Designing a Minibinder for a DUF3781 Protein

How does a small protein grip a surface where greasy side chains lie among charges and exposed backbone? This site on a bacterial DUF3781 domain-containing protein offers helical tryptophans and leucines, acidic loops and a strand edge. Covering nonpolar surface generally pays, but every polar group taken from water needs a new partner.

The target, possibly one domain of the full protein, is: MLKANTKIQYWLLLWKEDKLIDNVTYTELVFARVNKKLNTDLSKSRIKEIVNGILSDENSFIERIGKNYYVRNKKYKIRLTINSSTKRLITVDSIL

The starting binder, 84 residues long, is: QFPPLPKPSAMIGLPEKEAIEILKAEKKEFEELAKKASGKERKIYERLASLEEEGIEIARRGWRLGDVKRWHEKIFEALEELNQ

The predicted pose of the binder on its target:
């Protein structure tokens, strides 16, 4: 009883804390990088809106390679590169 | 004693075959826990085993954010029920 409850409570904590990408952080320089990579002139708020749209789209695909999450979305035709520990947007790339 | 309970973040970083082998092992562990349990607890372990099978199917299709989120929520809810 005590041992089983302790293990289950431990699993609940680990499972609850397993957030893939709950919030994305940005450096000032990344916005210029996004516009350069996408050949656009979007505002910071538009870039954040696009990133949030990709991350909230159930059809986005995610994988982790090394320290980064790669999130690709066919509707937006963008792949996001996000550091998995800090959740910092590193770069984007156009796809198909 | 306890089956390892790999987090979605850990599974996403593994090759498909390795992720599936881990999920199969965890499904088997939940099936064994169900055999030793009774009543409500047994039904929850049976559901957890079925949820590991869902995870295997997701891994085969590719990690879609909607699938991962729903899978995460279902397992968390089952664990909450097991804890009361």
């Amino acid at each position: 009883m005590l041992k089983a409850n302790t293990k289950i409570q431990y699993w609940l904590l680990l499972w609850k804390e397993d957030k893939l990408i709950d919030n994305v952080t940005y450096t000032e320089l990344v916005f210029a990088r996004v516009n350069k990579k996408l050949n656009t002139d979007l505002s910071k708020s538009r870039i954040k809106e696009i990133v949030n749209g990709i991350l909230s789209d159930e059809n986005s695909f995610i994988e982790r390679i090394g320290k980064n999450y790669y999130v690709r979305n066919k509707k937006y035709k963008i792949r996001l590169t996000i550091n998995s520990s800090t959740k910092r947007l590193i770069t984007v790339d156009s796809i198909l | 004693q306890f089956p390892p309970l790999p987090k979605p973040s850990a599974m996403i970083g593994l090759p498909e075959k390795e992720a599936i082998e881990i999920l199969k092992a965890e499904k088997k562990e939940f099936e064994e826990l169900a055999k030793k349990a009774s009543g409500k607890e047994r039904k929850i372990y049976e559901r957890l085993a079925s949820l590991e099978e869902e995870g295997i199917e997701i891994a085969r299709r590719g990690w879609r954010l909607g699938d991962v989120k729903r899978w995460h929520e279902k397992i968390f809810e089952a664990l909450e029920e097991l804890n009361q």

Every structure and every shift in binding here is computed, not measured. Each variant is made from the best design so far, the incumbent, and compared with it.

1. The binder's Pro3 grazes target Lys7 and Trp11, while its Gly66, in helix 4, shares a backbone hydrogen bond with target Glu58. Does P3L/G66S sacrifice binding strength? No, predicted strength is preserved, and the starting design remains the incumbent. Leu3 is just as peripheral, and Ser66 replaces the backbone pairing with another hydrogen bond and packing against Glu58, perhaps an even trade.

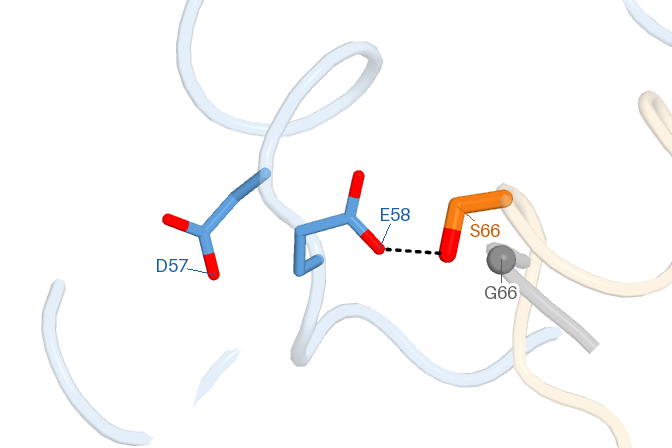
G66S beside target Asp57 and Glu58, with the old side chain gray, the new one orange and target residues blue. In every panel, a dashed line is a polar contact in that particular model; the description keeps to bonds found in a majority of the models.

2. In binder helix 4, Trp71 has no lasting contact, and Phe76 rests on target Leu12, Trp15 and Lys16. Rank W71R/F76I against the incumbent: which should bind more strongly? The variant is predicted stronger and becomes the incumbent. Ile76 keeps Trp15 and Lys16, Arg71 brushes Trp15, and the binder's opening loop gains backbone hydrogen bonds to target Trp11 and Trp15. Shedding aromatic bulk may let the binder settle differently, though neither change is isolated.

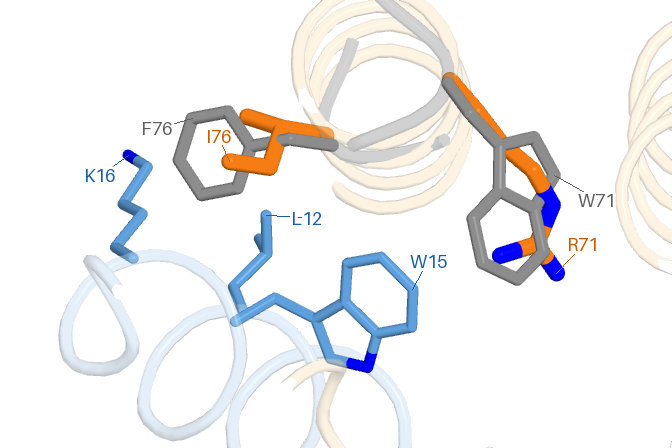
W71R/F76I with target Leu12, Trp15 and Lys16.

3. Binder Leu5, in the opening loop, lies against target Trp11 and Trp15; Pro8, in helix 1, meets target Trp15 and Asp18. Is L5F/P8A predicted to be an improvement? Yes, and both changes carry forward. Phe5 keeps leucine's contacts, Ala8 exchanges packing for a backbone hydrogen bond to Asp18, and binder Lys7 reaches Trp15. Alanine has the amide hydrogen that proline lacks, which suits a carboxylate, but the aromatic ring could also be responsible.

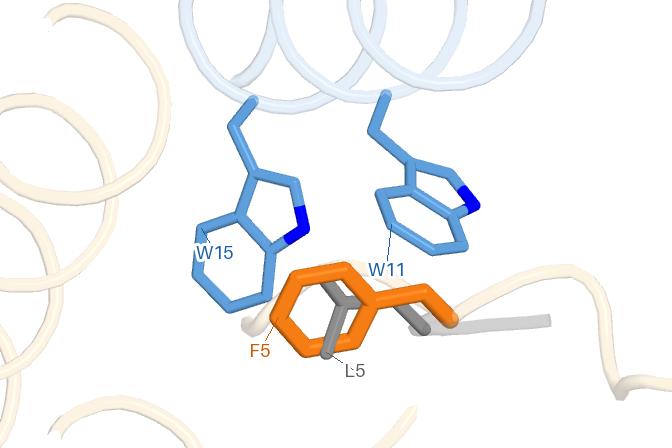
L5F beside target Trp11 and Trp15.

4. Binder Ala8 now bonds to target Asp18, while Ile75, in helix 4, covers target Trp15. Does A8V/I75K cost binding strength? Yes, predicted strength falls. Val8 keeps the bond and adds packing with target Asp18 and Leu20, but Lys75 finds no stable partner, and binder Ser9 loses its backbone bond to Asp18. Removing nonpolar cover from the tryptophan may outweigh what valine adds.

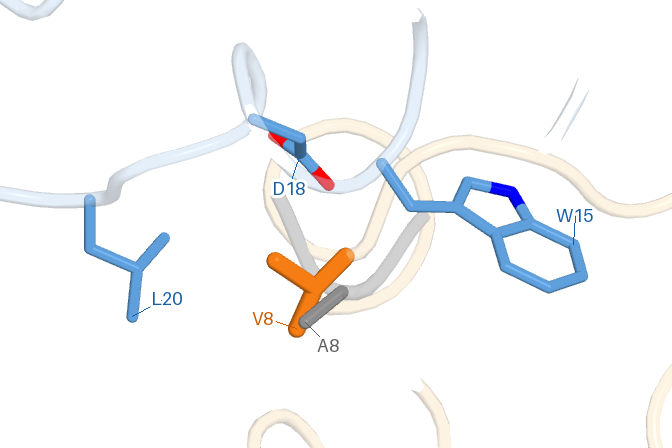
A8V among target Trp15, Asp18 and Leu20.

5. The binder's loop residue Lys7 leans on target Trp15 and Asp18, and its Leu82, late in helix 4, on target Ile8. Which should bind more strongly, K7E/L82M or the incumbent? The prediction favors the incumbent. Glu7 and Met82 keep the same partners, so contacts explain little. Placing a negative charge beside Asp18 is one plausible cost.

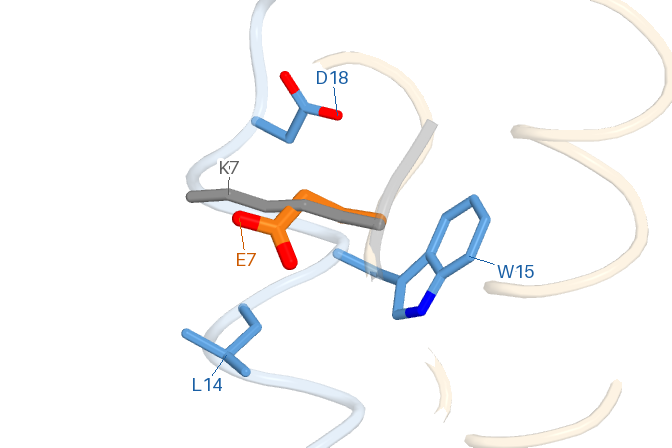
K7E near target Leu14, Trp15 and Asp18.

6. Ser9, in binder helix 1, hydrogen-bonds to target Asp18 through both backbone and side chain, and binder Ile75 touches target Trp15. Should we expect S9A/I75V to improve on the incumbent? No, it is a predicted step backward. Ala9 retains only the backbone bond. Val75 still reaches Trp15, but the binder's opening loop loosens its hold there. Both the missing hydroxyl and the smaller nonpolar side chain could matter.

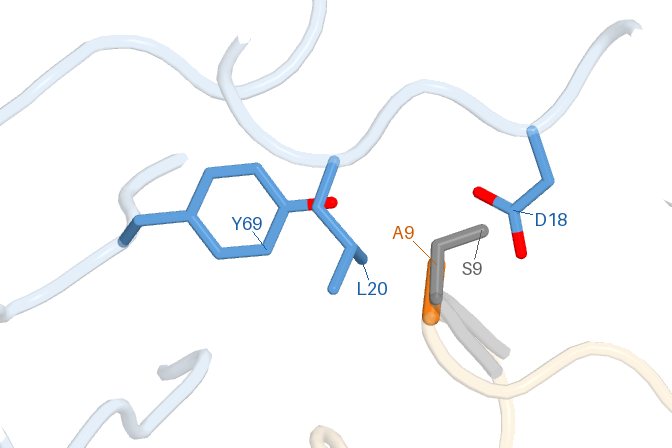
S9A with target Asp18, Leu20 and Tyr69.

7. Binder Gly62, in a loop, skims target Phe61, and binder Arg71 skims target Trp15. Does G62I/R71F give up binding strength? Yes, a great deal in the prediction. Both new side chains make only glancing contacts. The binder gains backbone bonds to target Arg64, while its Phe5 loses the bond to Trp15. Glycine allows turns that isoleucine resists, so a distorted loop is a possible cause.

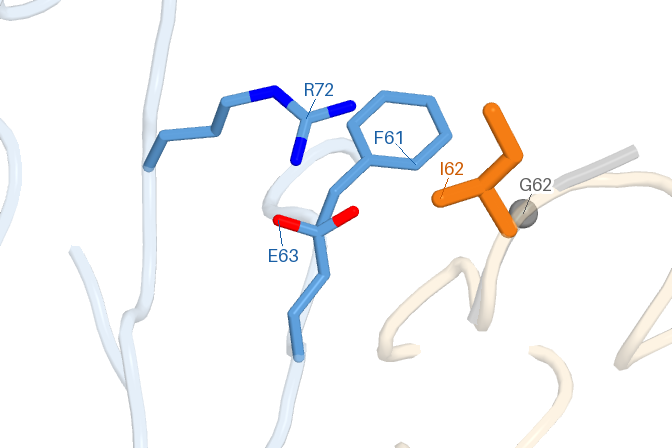
G62I near target Phe61, Glu63 and Arg72.

8. The binder's Phe5 sits against target Trp11 and Trp15, and its Ile76 against target Trp15 and Lys16. Set F5L/I76V beside the incumbent: which ranks higher? The incumbent is predicted to bind more strongly. Leu5 and Val76 keep those partners, but binder Lys7 and Leu79 slip off Trp15. Shrinking two side chains at once may leave the packing too thin.

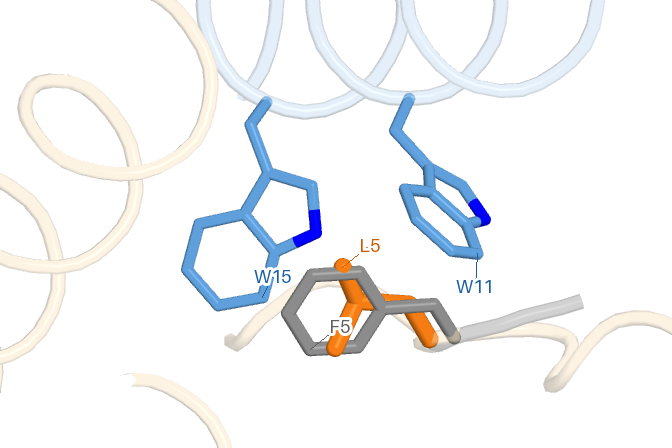
F5L beside target Trp11 and Trp15.

9. Binder Ser9 offers its hydroxyl to target Asp18, and Arg70, in helix 4, forms a salt bridge with target Glu58. Is S9G/R70H an advance? No, predicted binding weakens. Gly9 keeps just the backbone bond, and His70 has no lasting contact. Each carboxylate loses a partner, which probably explains the decline, though we cannot divide the cost between them.

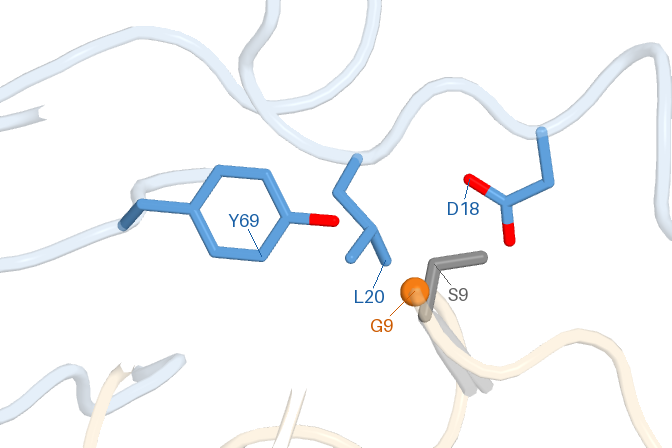
S9G with target Asp18, Leu20 and Tyr69.

10. In binder helix 4, Leu65 nestles among target Leu55, Ser60 and Ile62, pairing backbones with Ser60, while Leu79 meets target Trp11, Leu12 and Trp15. Does L65K/L79Y sacrifice strength? Yes, predicted binding is far weaker. The binder cannot be placed reliably, so its new contacts are unknown. Burying lysine's charge in a largely nonpolar recess is a likely penalty, and tyrosine may crowd the other patch.

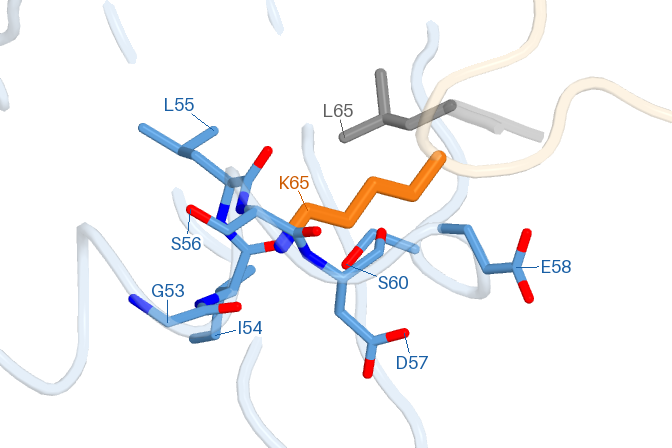
L65K laid onto the earlier design's pose, near target Ile54, Leu55, Glu58 and Ser60.

11. Binder Phe5 spans target Trp11 and Trp15; Glu80, in helix 4, touches target Leu12 and forms a salt bridge with target Lys16. Between F5M/E80L and the incumbent, which should hold more tightly? The incumbent, as computed. Met5 loses Trp11 and the backbone bond to Trp15, and Leu80 keeps only Leu12. Poorer tryptophan coverage and the broken charge pair may both contribute.

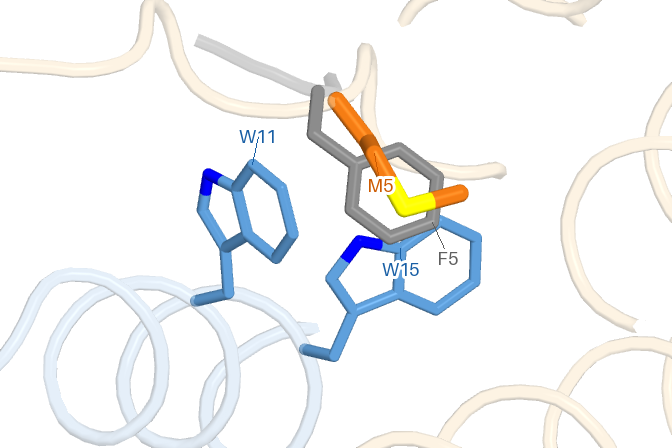
F5M beside target Trp11 and Trp15.

12. Arg61, in binder helix 3, grazes target Phe61, and binder Leu65 sits among target Leu55, Ser60 and Ile62. Is R61W/L65F predicted to do better? No, it is a step backward. Trp61 stays marginal, while Phe65 keeps leucine's contacts and adds target Glu58 and Val71. Touching more need not mean fitting better: the ring may be too bulky, or the tryptophan may carry its own cost.

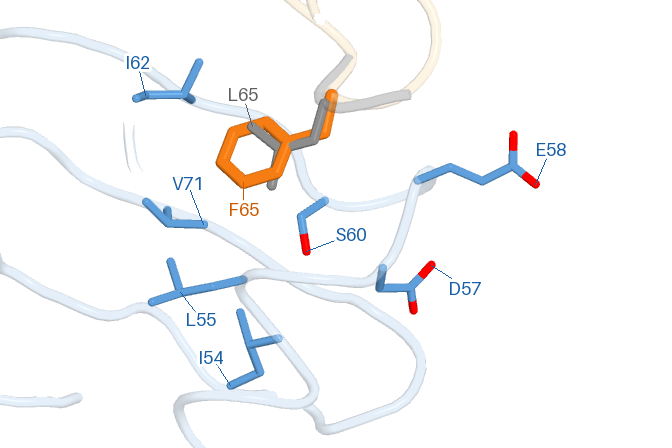
L65F among target Leu55, Glu58, Ser60, Ile62 and Val71.

13. The binder's Phe2, in the opening loop, currently has no stable partner, and its Ile76 rests on target Trp15 and Lys16. Does F2I/I76M weaken the grip? Yes, modelled strength drops. Ile2 remains unengaged, and Met76 adds target Leu12, but binder His72 and Glu80 lose packing with target Asp18 and Lys16, respectively. Methionine might disturb its neighbors, though the contacts give no clear explanation.

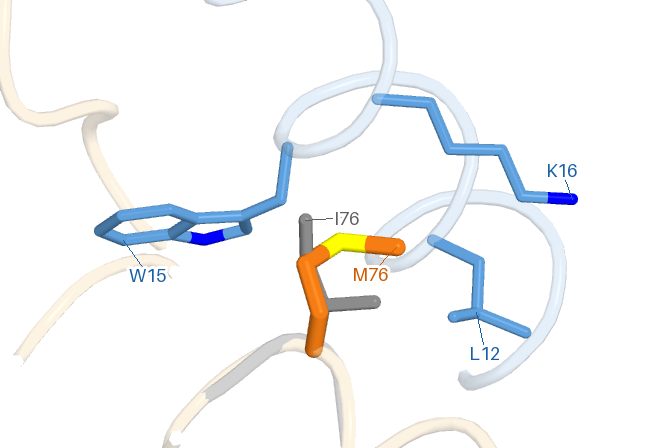
I76M with target Leu12, Trp15 and Lys16.

14. The binder's loop residue Arg64 hydrogen-bonds to target Glu58 and Asn59 and lies against target Phe61; its Gly66 pairs backbones with Glu58. How does R64N/G66R rank against the incumbent? The incumbent is predicted to be far stronger. Asn64 keeps only Phe61. Arg66 touches Glu58 but bonds instead to the backbone of target Ser56, and binder Arg70 loses its salt bridge. The pair appears to dismantle the polar network around this acidic loop.

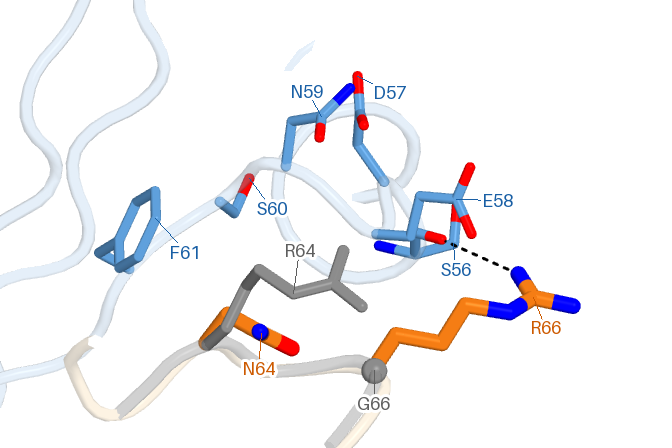
R64N/G66R along target Ser56 through Phe61.

15. In binder helix 4, Val68 scarcely reaches target Leu20, and Asn83 contacts target Ile8. Would V68W/N83Q be an improvement? No, the computed result is a setback. Trp68 gains target Asp18 and Leu20, and Gln83 shifts to target Gln9. Meanwhile, target Trp15 loses its bond to binder Phe5 and its packing with binder Lys7, suggesting that added bulk displaces the opening loop.

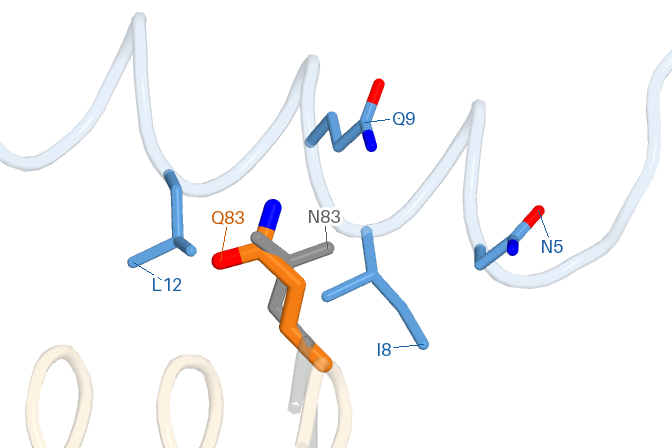
N83Q near target Asn5, Ile8, Gln9 and Leu12.

16. In the binder's loops, Gly13 brushes target Arg64, and Trp63 both packs and pairs backbones with target Ile62. Does G13E/W63F cost strength? Yes, predicted strength is lost. Phe63 keeps both interactions and Glu13 gains a salt bridge to target Arg64, yet the opening loop again loses contacts with target Trp15. A new charge pair may not repay that loss and the smaller ring.

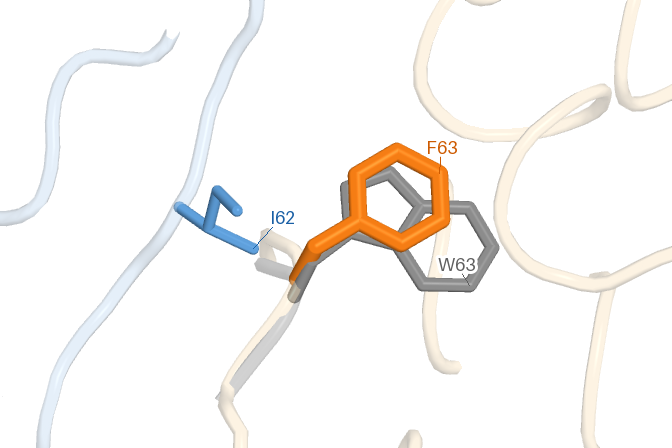
W63F beside target Ile62.

17. The binder's Phe5 lies on target Trp11 and Trp15, and its Lys7 on target Trp15 and Asp18. Which should bind more strongly, F5L/K7P or the incumbent? The variant is predicted stronger and takes over. Leu5 and Pro7 keep those partners, binder Phe2 regains target Ala4 and Lys7, and the backbone of binder Pro3 bonds to Trp11. Proline may stiffen the loop in a useful shape. Since F5L also appears in a losing pair, its company seems to matter.

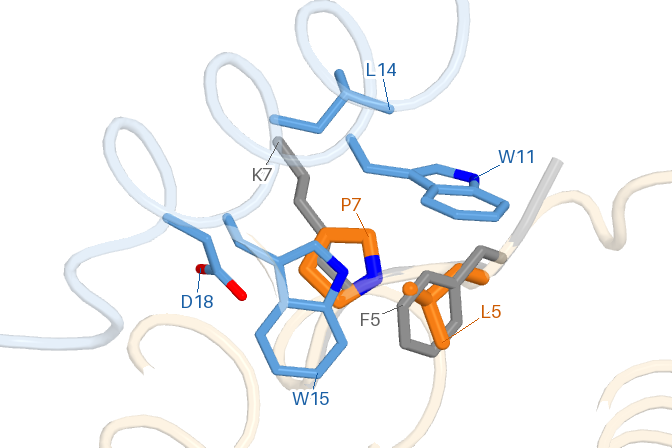
F5L/K7P with target Trp11, Leu14, Trp15 and Asp18.

18. Binder Pro4 lightly touches target Lys7 and Trp11, and binder Ala8 bonds through its backbone to target Asp18. Is P4F/A8P predicted to improve matters? No, it is roughly equal, so the incumbent stays. Phe4 makes a backbone bond to Trp11, while Pro8 trades its bond for packing with target Trp15 and Leu20. These exchanges may cancel, and alanine at position 8 looks dispensable in this setting.

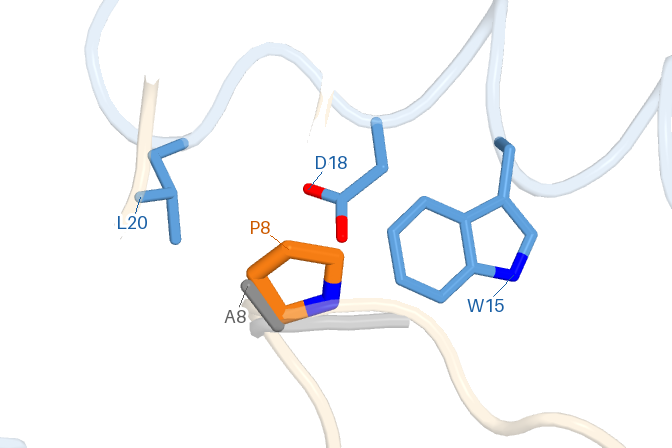
A8P among target Trp15, Asp18 and Leu20.

19. Binder Gly66 pairs backbones with target Glu58, and binder Ile76 meets target Trp15 and Lys16. Does G66T/I76Y sacrifice binding strength? Yes, predicted binding weakens. Tyr76 adds target Leu12, but Thr66 touches Glu58 without a hydrogen bond. Binder Arg64 loses its bond to target Asn59, and binder Glu80 its salt bridge to Lys16. The larger side chains seem to buy packing at the expense of polar pairing.

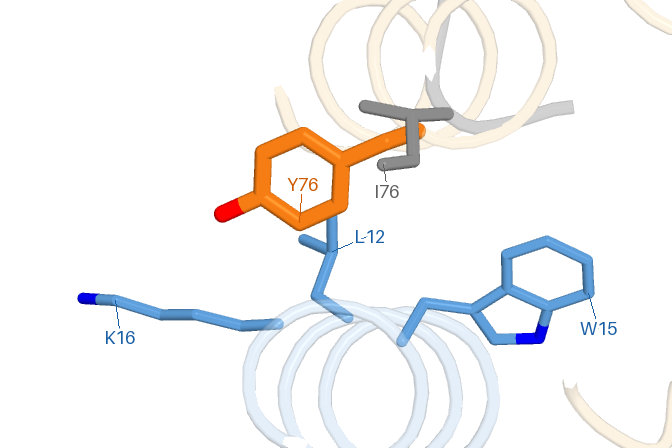
I76Y with target Leu12, Trp15 and Lys16.

The best design is therefore variant 17, predicted to bind far more strongly than the start, with a confidently modelled interface. It carries K7P/P8A/W71R/F76I, position 5 having returned to leucine.

Its sequence is: QFPPLPPASAMIGLPEKEAIEILKAEKKEFEELAKKASGKERKIYERLASLEEEGIEIARRGWRLGDVKRRHEKIIEALEELNQ

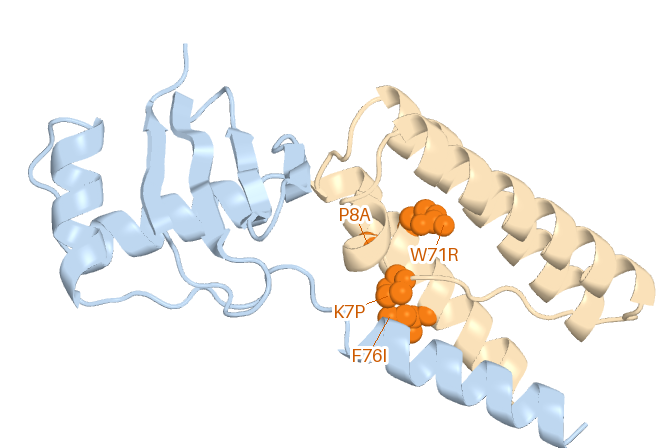
The whole final complex, with the target pale blue, the binder pale orange and side chains that differ from the start as orange spheres.

What, then, does this target want? Because the changes come in pairs, preferences at single positions are inferences. Around target Trp11, Leu12 and Trp15, the predictions favor nonpolar cover of moderate size: leucine or phenylalanine at binder position 5, proline at 7, isoleucine at 75 and 76, and leucine at 79. At target Asp18 they favor the binder's Ser9, with its hydroxyl and backbone bonds, preceded by alanine or proline.

Along target Glu58 through Ile62, they favor keeping the binder's Trp63 and Leu65 for packing and backbone pairing, its Arg64 for hydrogen bonds, and glycine at its positions 62 and 66, with serine apparently tolerated at 66. Binder Arg70 and Glu80 supply opposite charges for target Glu58 and Lys16.

The predictions disfavor variants that put lysine into the nonpolar positions 65 or 75, bring an acid beside target Asp18, or add bulk at the price of established hydrogen bonds and salt bridges.